The starting design is a 93-residue helical minibinder that lays its first helix along the target, a bacterial large polyvalent protein-associated domain-containing protein, with its second and third helices adding contacts. Every structure and binding outcome here is computed, and none is measured.

Target: MVLEELLKHDETFRYQLLSRMVEDCNYYLGYGNRNTRDLWANDEWEQIEIMQALYESFPPEKKPEWLTPDDILGYGERMLTPLGEI

Starting design: QHHNRRYSAAEKAEWKKALIANIGSKIFLKLAEAGYSSDEIDELANALAEIIVNEADDSDGEITDEEMEEIDDLVHARIDAIETKEDLEALVQ

The predicted pose of the binder on its target:
Amino acid sequence: MVLEELLKHDETFRYQLLSRMVEDCNYYLGYGNRNTRDLWANDEWEQIEIMQALYESFPPEKKPEWLTPDDILGYGERMLTPLGEI
Amino acid sequence: QHHNRRYSAAEKAEWKKALIANIGSKIFLKLAEAGYSSDEIDELANALAEIIVNEADDSDGEITDEEMEEIDDLVHARIDAIETKEDLEALVQ
Repeated sequence: MVLEELLKHDETFRYQLLSRMVEDCNYYLGYGNRNTRDLWANDEWEQIEIMQALYESFPPEKKPEWLTPDDILGYGERMLTPLGEI
Repeated sequence: QHHNRRYSAAEKAEWKKALIANIGSKIFLKLAEAGYSSDEIDELANALAEIIVNEADDSDGEITDEEMEEIDDLVHARIDAIETKEDLEALVQ
């Protein structure tokens, strides 16, 4: 499913997807042993790109309180730097 | 990982929770493609993920790396076998 189509879904769907994509990153970085199939997007760069777009699709008052843009960038740094960060 | 590390029952429970959540993301997509409403998808994805993971896990209170990998492969194969809405409905009962 392409990013443009994902953004046409309602707020409930987009919020739930963003939440699950964050959990996928946590699994990838932990027990998932950096397996790309752990990620909803099946690609590290696409995962972060979609998470950023979903996050920005919400007006400020509807953005998740438990997630910040810096958190998403932090996932990107950790997922795209496998050997240097262990 | 080349060695077959053994995990405690507490570590297995933590991993299994994480696996259920991760598998829920895959089922979330399947439910959306099958036309389930956004109001029902999240809860149903969690319930179905738990069913699938529990069916695959026949290990004792502890687990090894090899068993974790086998369960991971089994659940992904099970998810890939979900092709129709009827397949999803069979899981719900």

Binder N22, in helix 1, rests on target Y27 and hydrogen-bonds to target D24 and the D38 backbone. Does N22V improve affinity?

Yes, predicted affinity improves, making this design the current lead. Valine gives up both hydrogen bonds and packs against target Y27 and D38, while binder W15 and L19 also reach Y27. A small nonpolar side chain probably suits this aromatic surface.

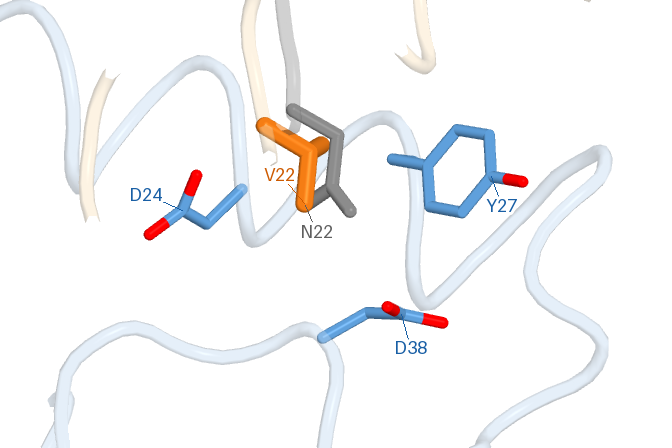
N22V beside target D24, Y27 and D38, with the old side chain gray, the new one orange and target residues blue. In every panel, a dashed line is a polar contact in that particular model; the description keeps to bonds found in a majority of the models.

Further along helix 1, binder F28 contacts target F13, Q16, L17 and R20. Is F28I an improvement?

Yes, a predicted improvement, and it is carried forward. Isoleucine keeps all but Q16, and binder L29 gains target F13. The neighbors may settle better in this design, though that need not reflect a general preference for isoleucine.

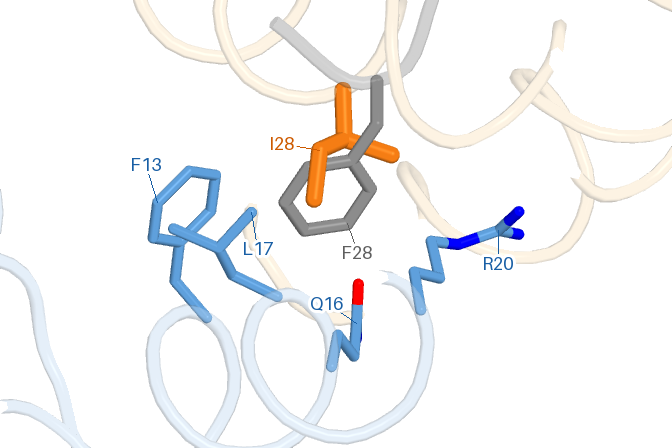
F28I among target F13, Q16, L17 and R20.

Binder A21 and D42 bond to target R20, K26 to target N42 and the R37 and L39 backbones, and D72 to target N35. Would A21R, K26Q, D42N and D72R together hurt binding?

Yes, they are predicted to hurt. R21 gains a salt bridge to target E23 but crowds the positive R20, which loses its own bridge to binder position 42. Q26 only grazes the target loop. Poorer charge pairing is plausible, but no mutation is isolated.

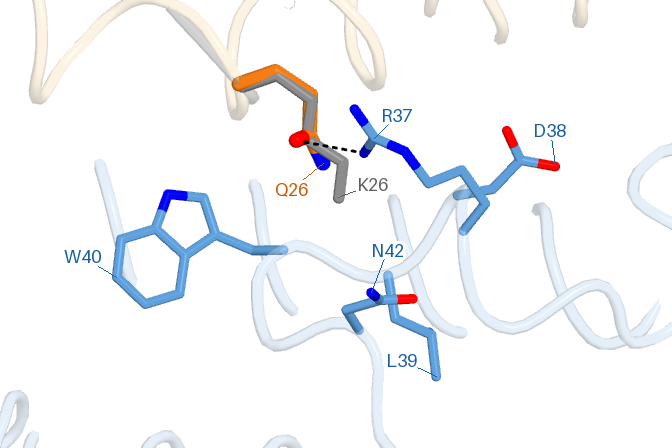
K26Q beside target R37, D38, L39, W40 and N42.

Binder S25, in helix 1, touches target R20 and hydrogen-bonds to D24, with a backbone hydrogen bond to target W40. Does S25L enhance, reduce or preserve affinity?

It greatly reduces predicted affinity. Leucine contacts target L17, R20, M21 and W40, but both hydrogen bonds disappear and binder I28 loses L17. The site seems to need something small and polar.

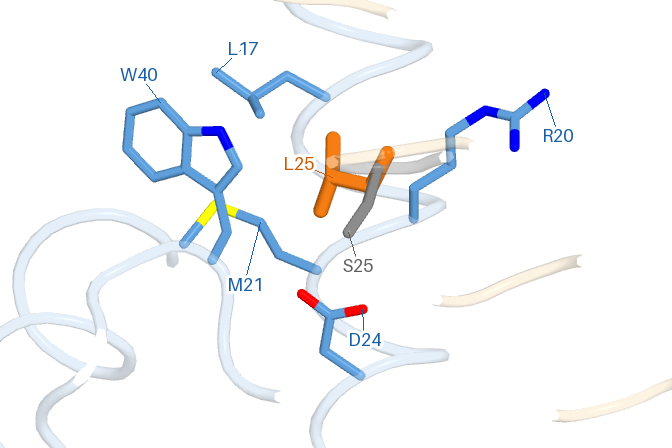
S25L among target L17, R20, M21, D24 and W40.

Binder E14, early in helix 1, leans on target Y31 and hydrogen-bonds to it. Does E14S improve affinity?

No, predicted affinity is steady, and the current lead stays. Serine makes both contacts, suggesting that glutamate's length and charge are dispensable.

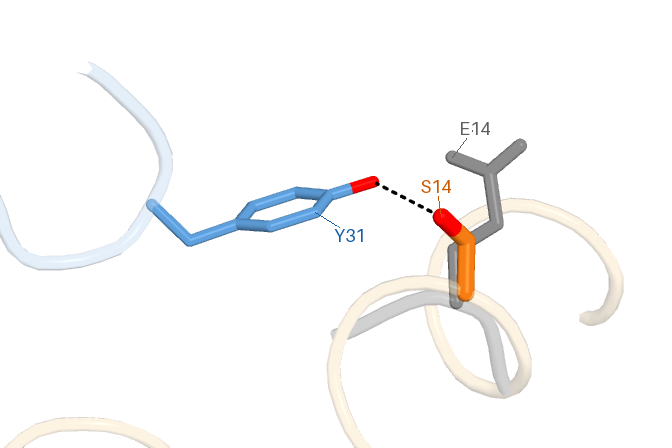
E14S beside target Y31.

Next door, binder W15 lies against target Y27 and Y31 and hydrogen-bonds to Y27. Is W15F an improvement?

No, a predicted regression. Phenylalanine touches both tyrosines but lacks tryptophan's ring NH, so the lost hydrogen bond and smaller surface are likely causes.

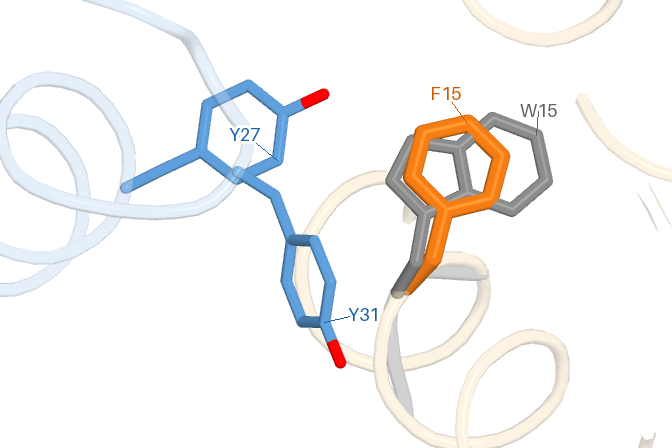
W15F beside target Y27 and Y31.

A turn later, binder L19 also touches target Y27. Would L19I hurt binding?

No, little effect is expected, and the current lead keeps leucine. Isoleucine holds the same contact, which apparently tolerates either branching pattern.

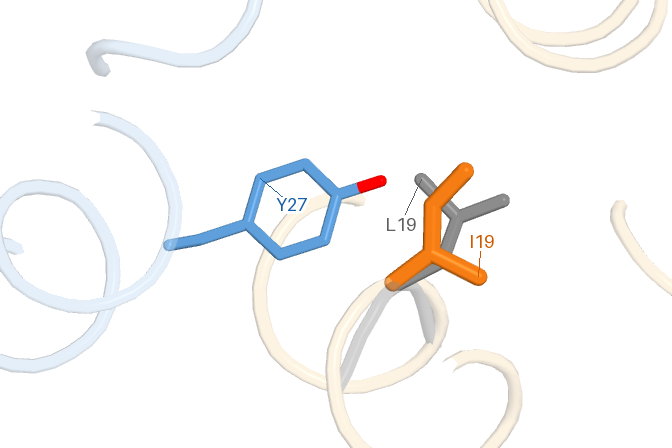
L19I beside target Y27.

Binder V22 meets target Y27 and D38, S25 bonds to target D24, S38 in helix 2 meets target D10, T12 and Q16, and H76 in helix 3 meets target R37 and D38. Taken together, are V22K, S25E, S38N and H76W enhancing, reducing or neutral?

Strongly affinity-reducing, by prediction. K22 and E25 form salt bridges with target D24 and R20 respectively, and W76 keeps histidine's contacts, but the binder shifts and its N38 finds no stable partner. Long charged side chains may fit poorly at the center, though the four effects cannot be separated.

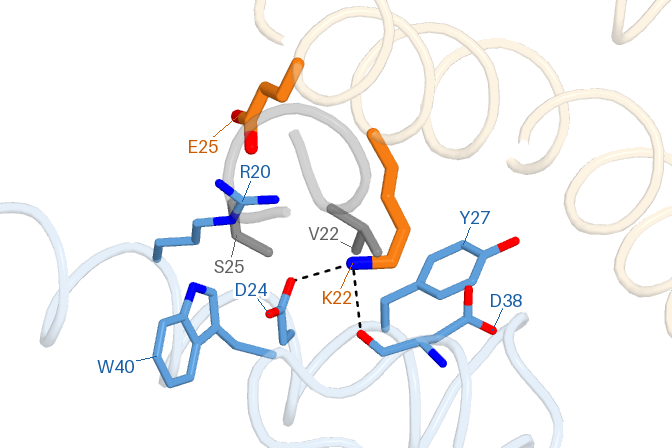
V22K and S25E among target R20, D24, Y27, D38 and W40.

Binder E11, near the start of helix 1, has a backbone hydrogen bond with target Y31. Does E11Y improve affinity?

No, modelled affinity holds steady, and the mutation is not kept. Binder Y11 and A18 now touch Y31 while Y7 and E14 let go, so gains and losses may cancel.

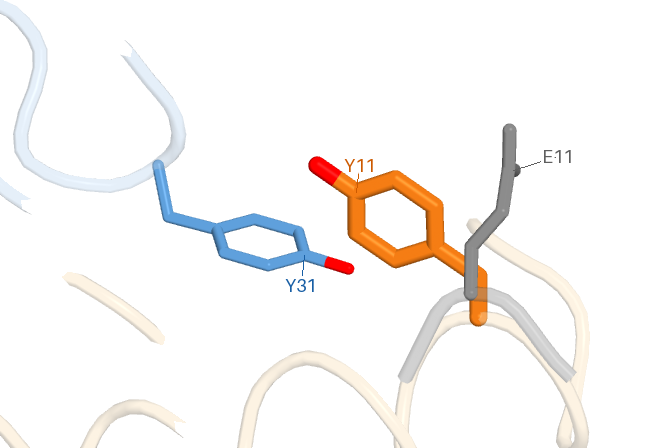
E11Y beside target Y31.

Binder I28 contacts target F13, L17 and R20, whereas K30 in helix 1, G61 in a loop and K85 in helix 4 have no lasting target contact. Is the design with I28F, K30I, G61D and K85A an improvement?

Yes, a predicted improvement, and it becomes the current lead. F28 regains target Q16, and the other three stay off the interface. Binder E33 and S38 gain hydrogen bonds to target H9 and R20 respectively, while S38 loses target D10. Since isoleucine did better earlier, the other mutations may act indirectly, but the contacts do not settle the credit.

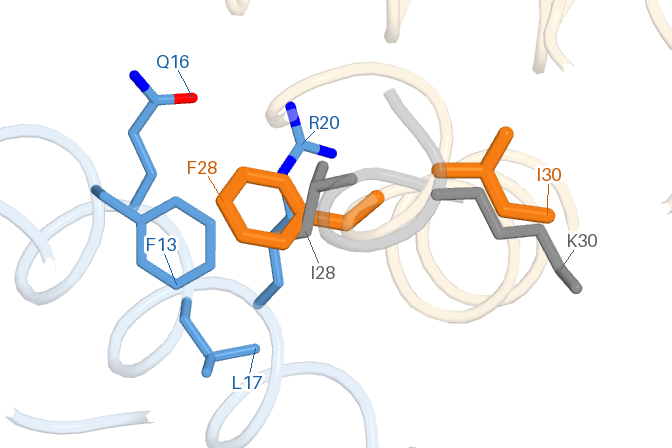
I28F and K30I with target F13, Q16, L17 and R20.

Binder L19 grazes target Y27, V22 rests on target Y27 and D38, S25 bonds to target D24 and W40, and D42 pairs with target R20. Would L19Q, V22T, S25M and D42T hurt binding?

Yes, they are predicted to hurt badly. The binder cannot be placed reliably, so its new contacts are unknown. A bulky residue at position 25 recalls S25L, but any of the four could contribute.

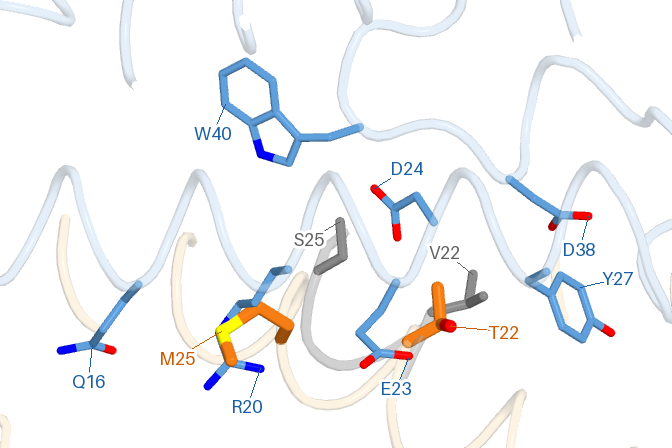
S25M and V22T, laid onto the earlier design's pose, near target R20, D24, Y27, D38 and W40.

Binder Y7, in a loop, touches target Y31, E11 and G24 brush target Y31 and R20 respectively, and S38 meets target Q16 and bonds to R20. Do Y7M, E11V, G24W and S38H enhance, reduce or preserve affinity?

They sharply reduce predicted affinity. M7 leaves target Y31 as V11 settles on it, and H38 touches target T12 and Q16. W24 presses on target Q16 and R20, and R20 loses binder F28 and its salt bridge to D42. Tryptophan may displace that arginine, although it is not tested alone.

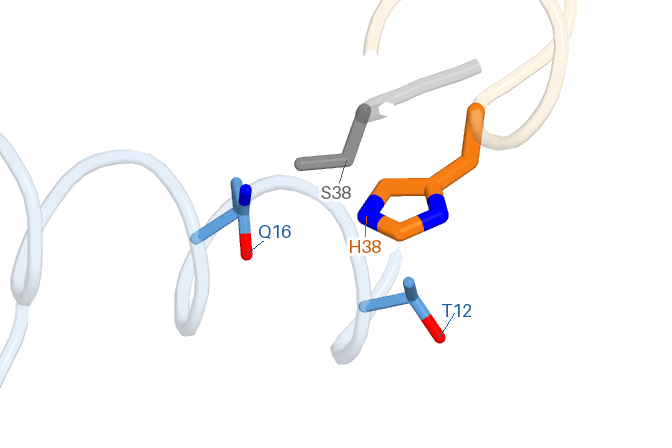
S38H beside target T12 and Q16, with the old binder laid onto the new pose.

Binder I41, in helix 2, only skims target R20. Does I41T improve affinity?

No, predicted affinity drops steeply. Threonine makes no stable contact, and binder L29, E33 and S38 lose interactions with target F13, H9 and R20 respectively. Direct contact explains little here; isoleucine may instead support the binder's core and keep its helices aligned.

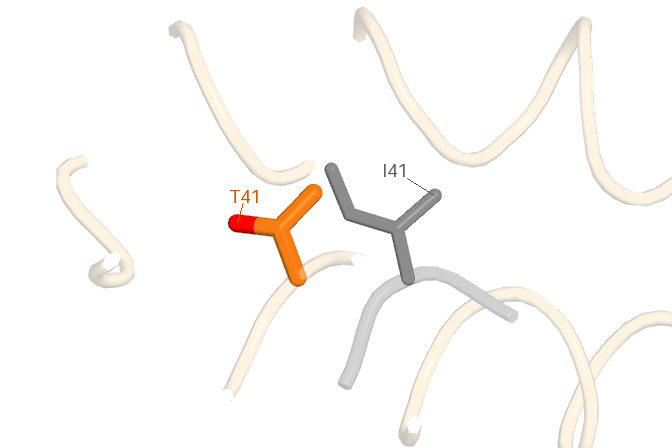
I41T, with the old binder laid onto the new pose and no target residue near enough to draw.

Binder F28 covers target F13, Q16, L17 and R20, E33 bonds to target H9, and S38 and D42 hold target R20. Are F28Y, E33K, S38G and D42V together an improvement?

No, a large predicted regression. Y28 loses target L17, K33 and G38 disengage, and V42 touches target Q16 with no salt bridge. Losing several polar links probably matters, though their shares are unknown.

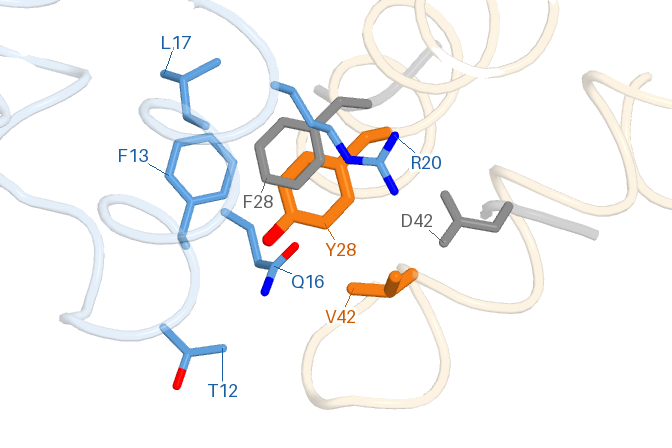
F28Y and D42V among target T12, F13, Q16, L17 and R20.

In helix 1, binder E14 bonds to target Y31, L19 grazes target Y27, A21 brushes target E23 and D24, and V22 rests on target Y27 and D38. Would E14D, L19F, A21R and V22N hurt binding?

Yes, they are expected to hurt. D14 keeps target Y31, F19 lies against Y27, R21 pairs with target E23 but nears the positive R20, and N22 recovers its original hydrogen bonds. Undoing N22V and adding repulsion are both plausible causes.

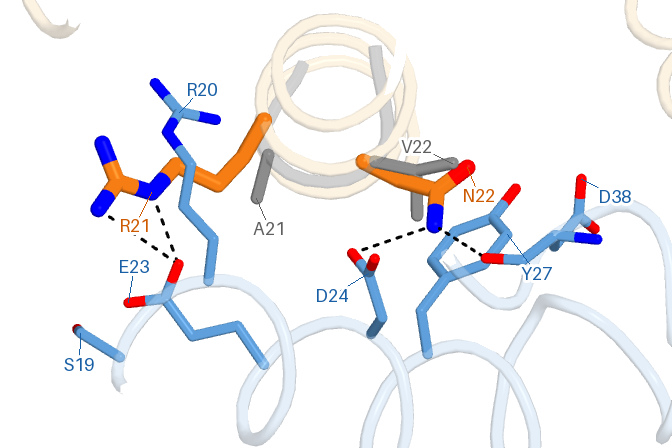
V22N and A21R among target R20, E23, D24, Y27 and D38.

Binder K26 reaches from helix 1 to hydrogen-bond with target N42 and the R37 and L39 backbones. Is K26I enhancing, reducing or neutral?

Neutral for predicted affinity, so the current lead stands. Isoleucine releases the target loop, while binder D72 and D73 replace D80 as salt-bridge partners of target R37, perhaps compensating.

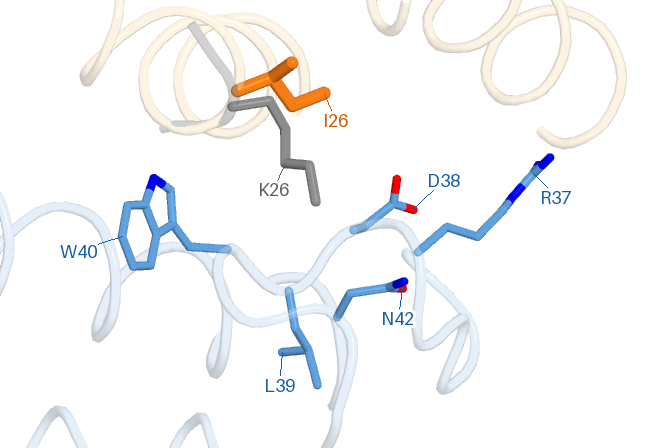
K26I beside target R37, D38, L39, W40 and N42.

The best design overall carries N22V, K30I, G61D and K85A, with position 28 back to phenylalanine. It is predicted to bind far better than the start, and its interface is modelled with confidence.

Final design: QHHNRRYSAAEKAEWKKALIAVIGSKIFLILAEAGYSSDEIDELANALAEIIVNEADDSDDEITDEEMEEIDDLVHARIDAIETAEDLEALVQ

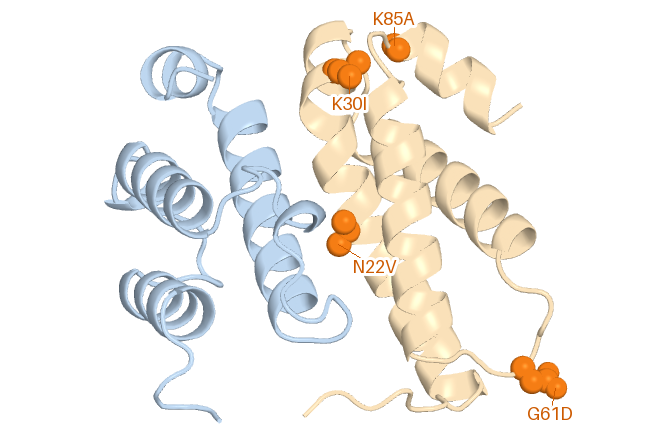
The final complex, with the target pale blue, the binder pale orange and side chains that differ from the start as orange spheres.

The predictions favor a binder whose first helix carries the interface: tryptophan at 15 and valine at 22 against target Y27, a small hydrogen-bonding serine at 25 facing target D24, and hydrophobic residues at 28 and 29 over target F13, L17 and W40. In helix 2, they favor keeping S38 and the acidic D42 around target R20, judging from combined mutations, with hydrophobic I41 in support. Binder positions 11, 14, 19 and 26 tolerate the single mutations tried. The changes to avoid are bulk at 25, phenylalanine at 15, a polar residue such as threonine at 41 and, less certainly, anything that crowds target R20 or removes its acidic partner.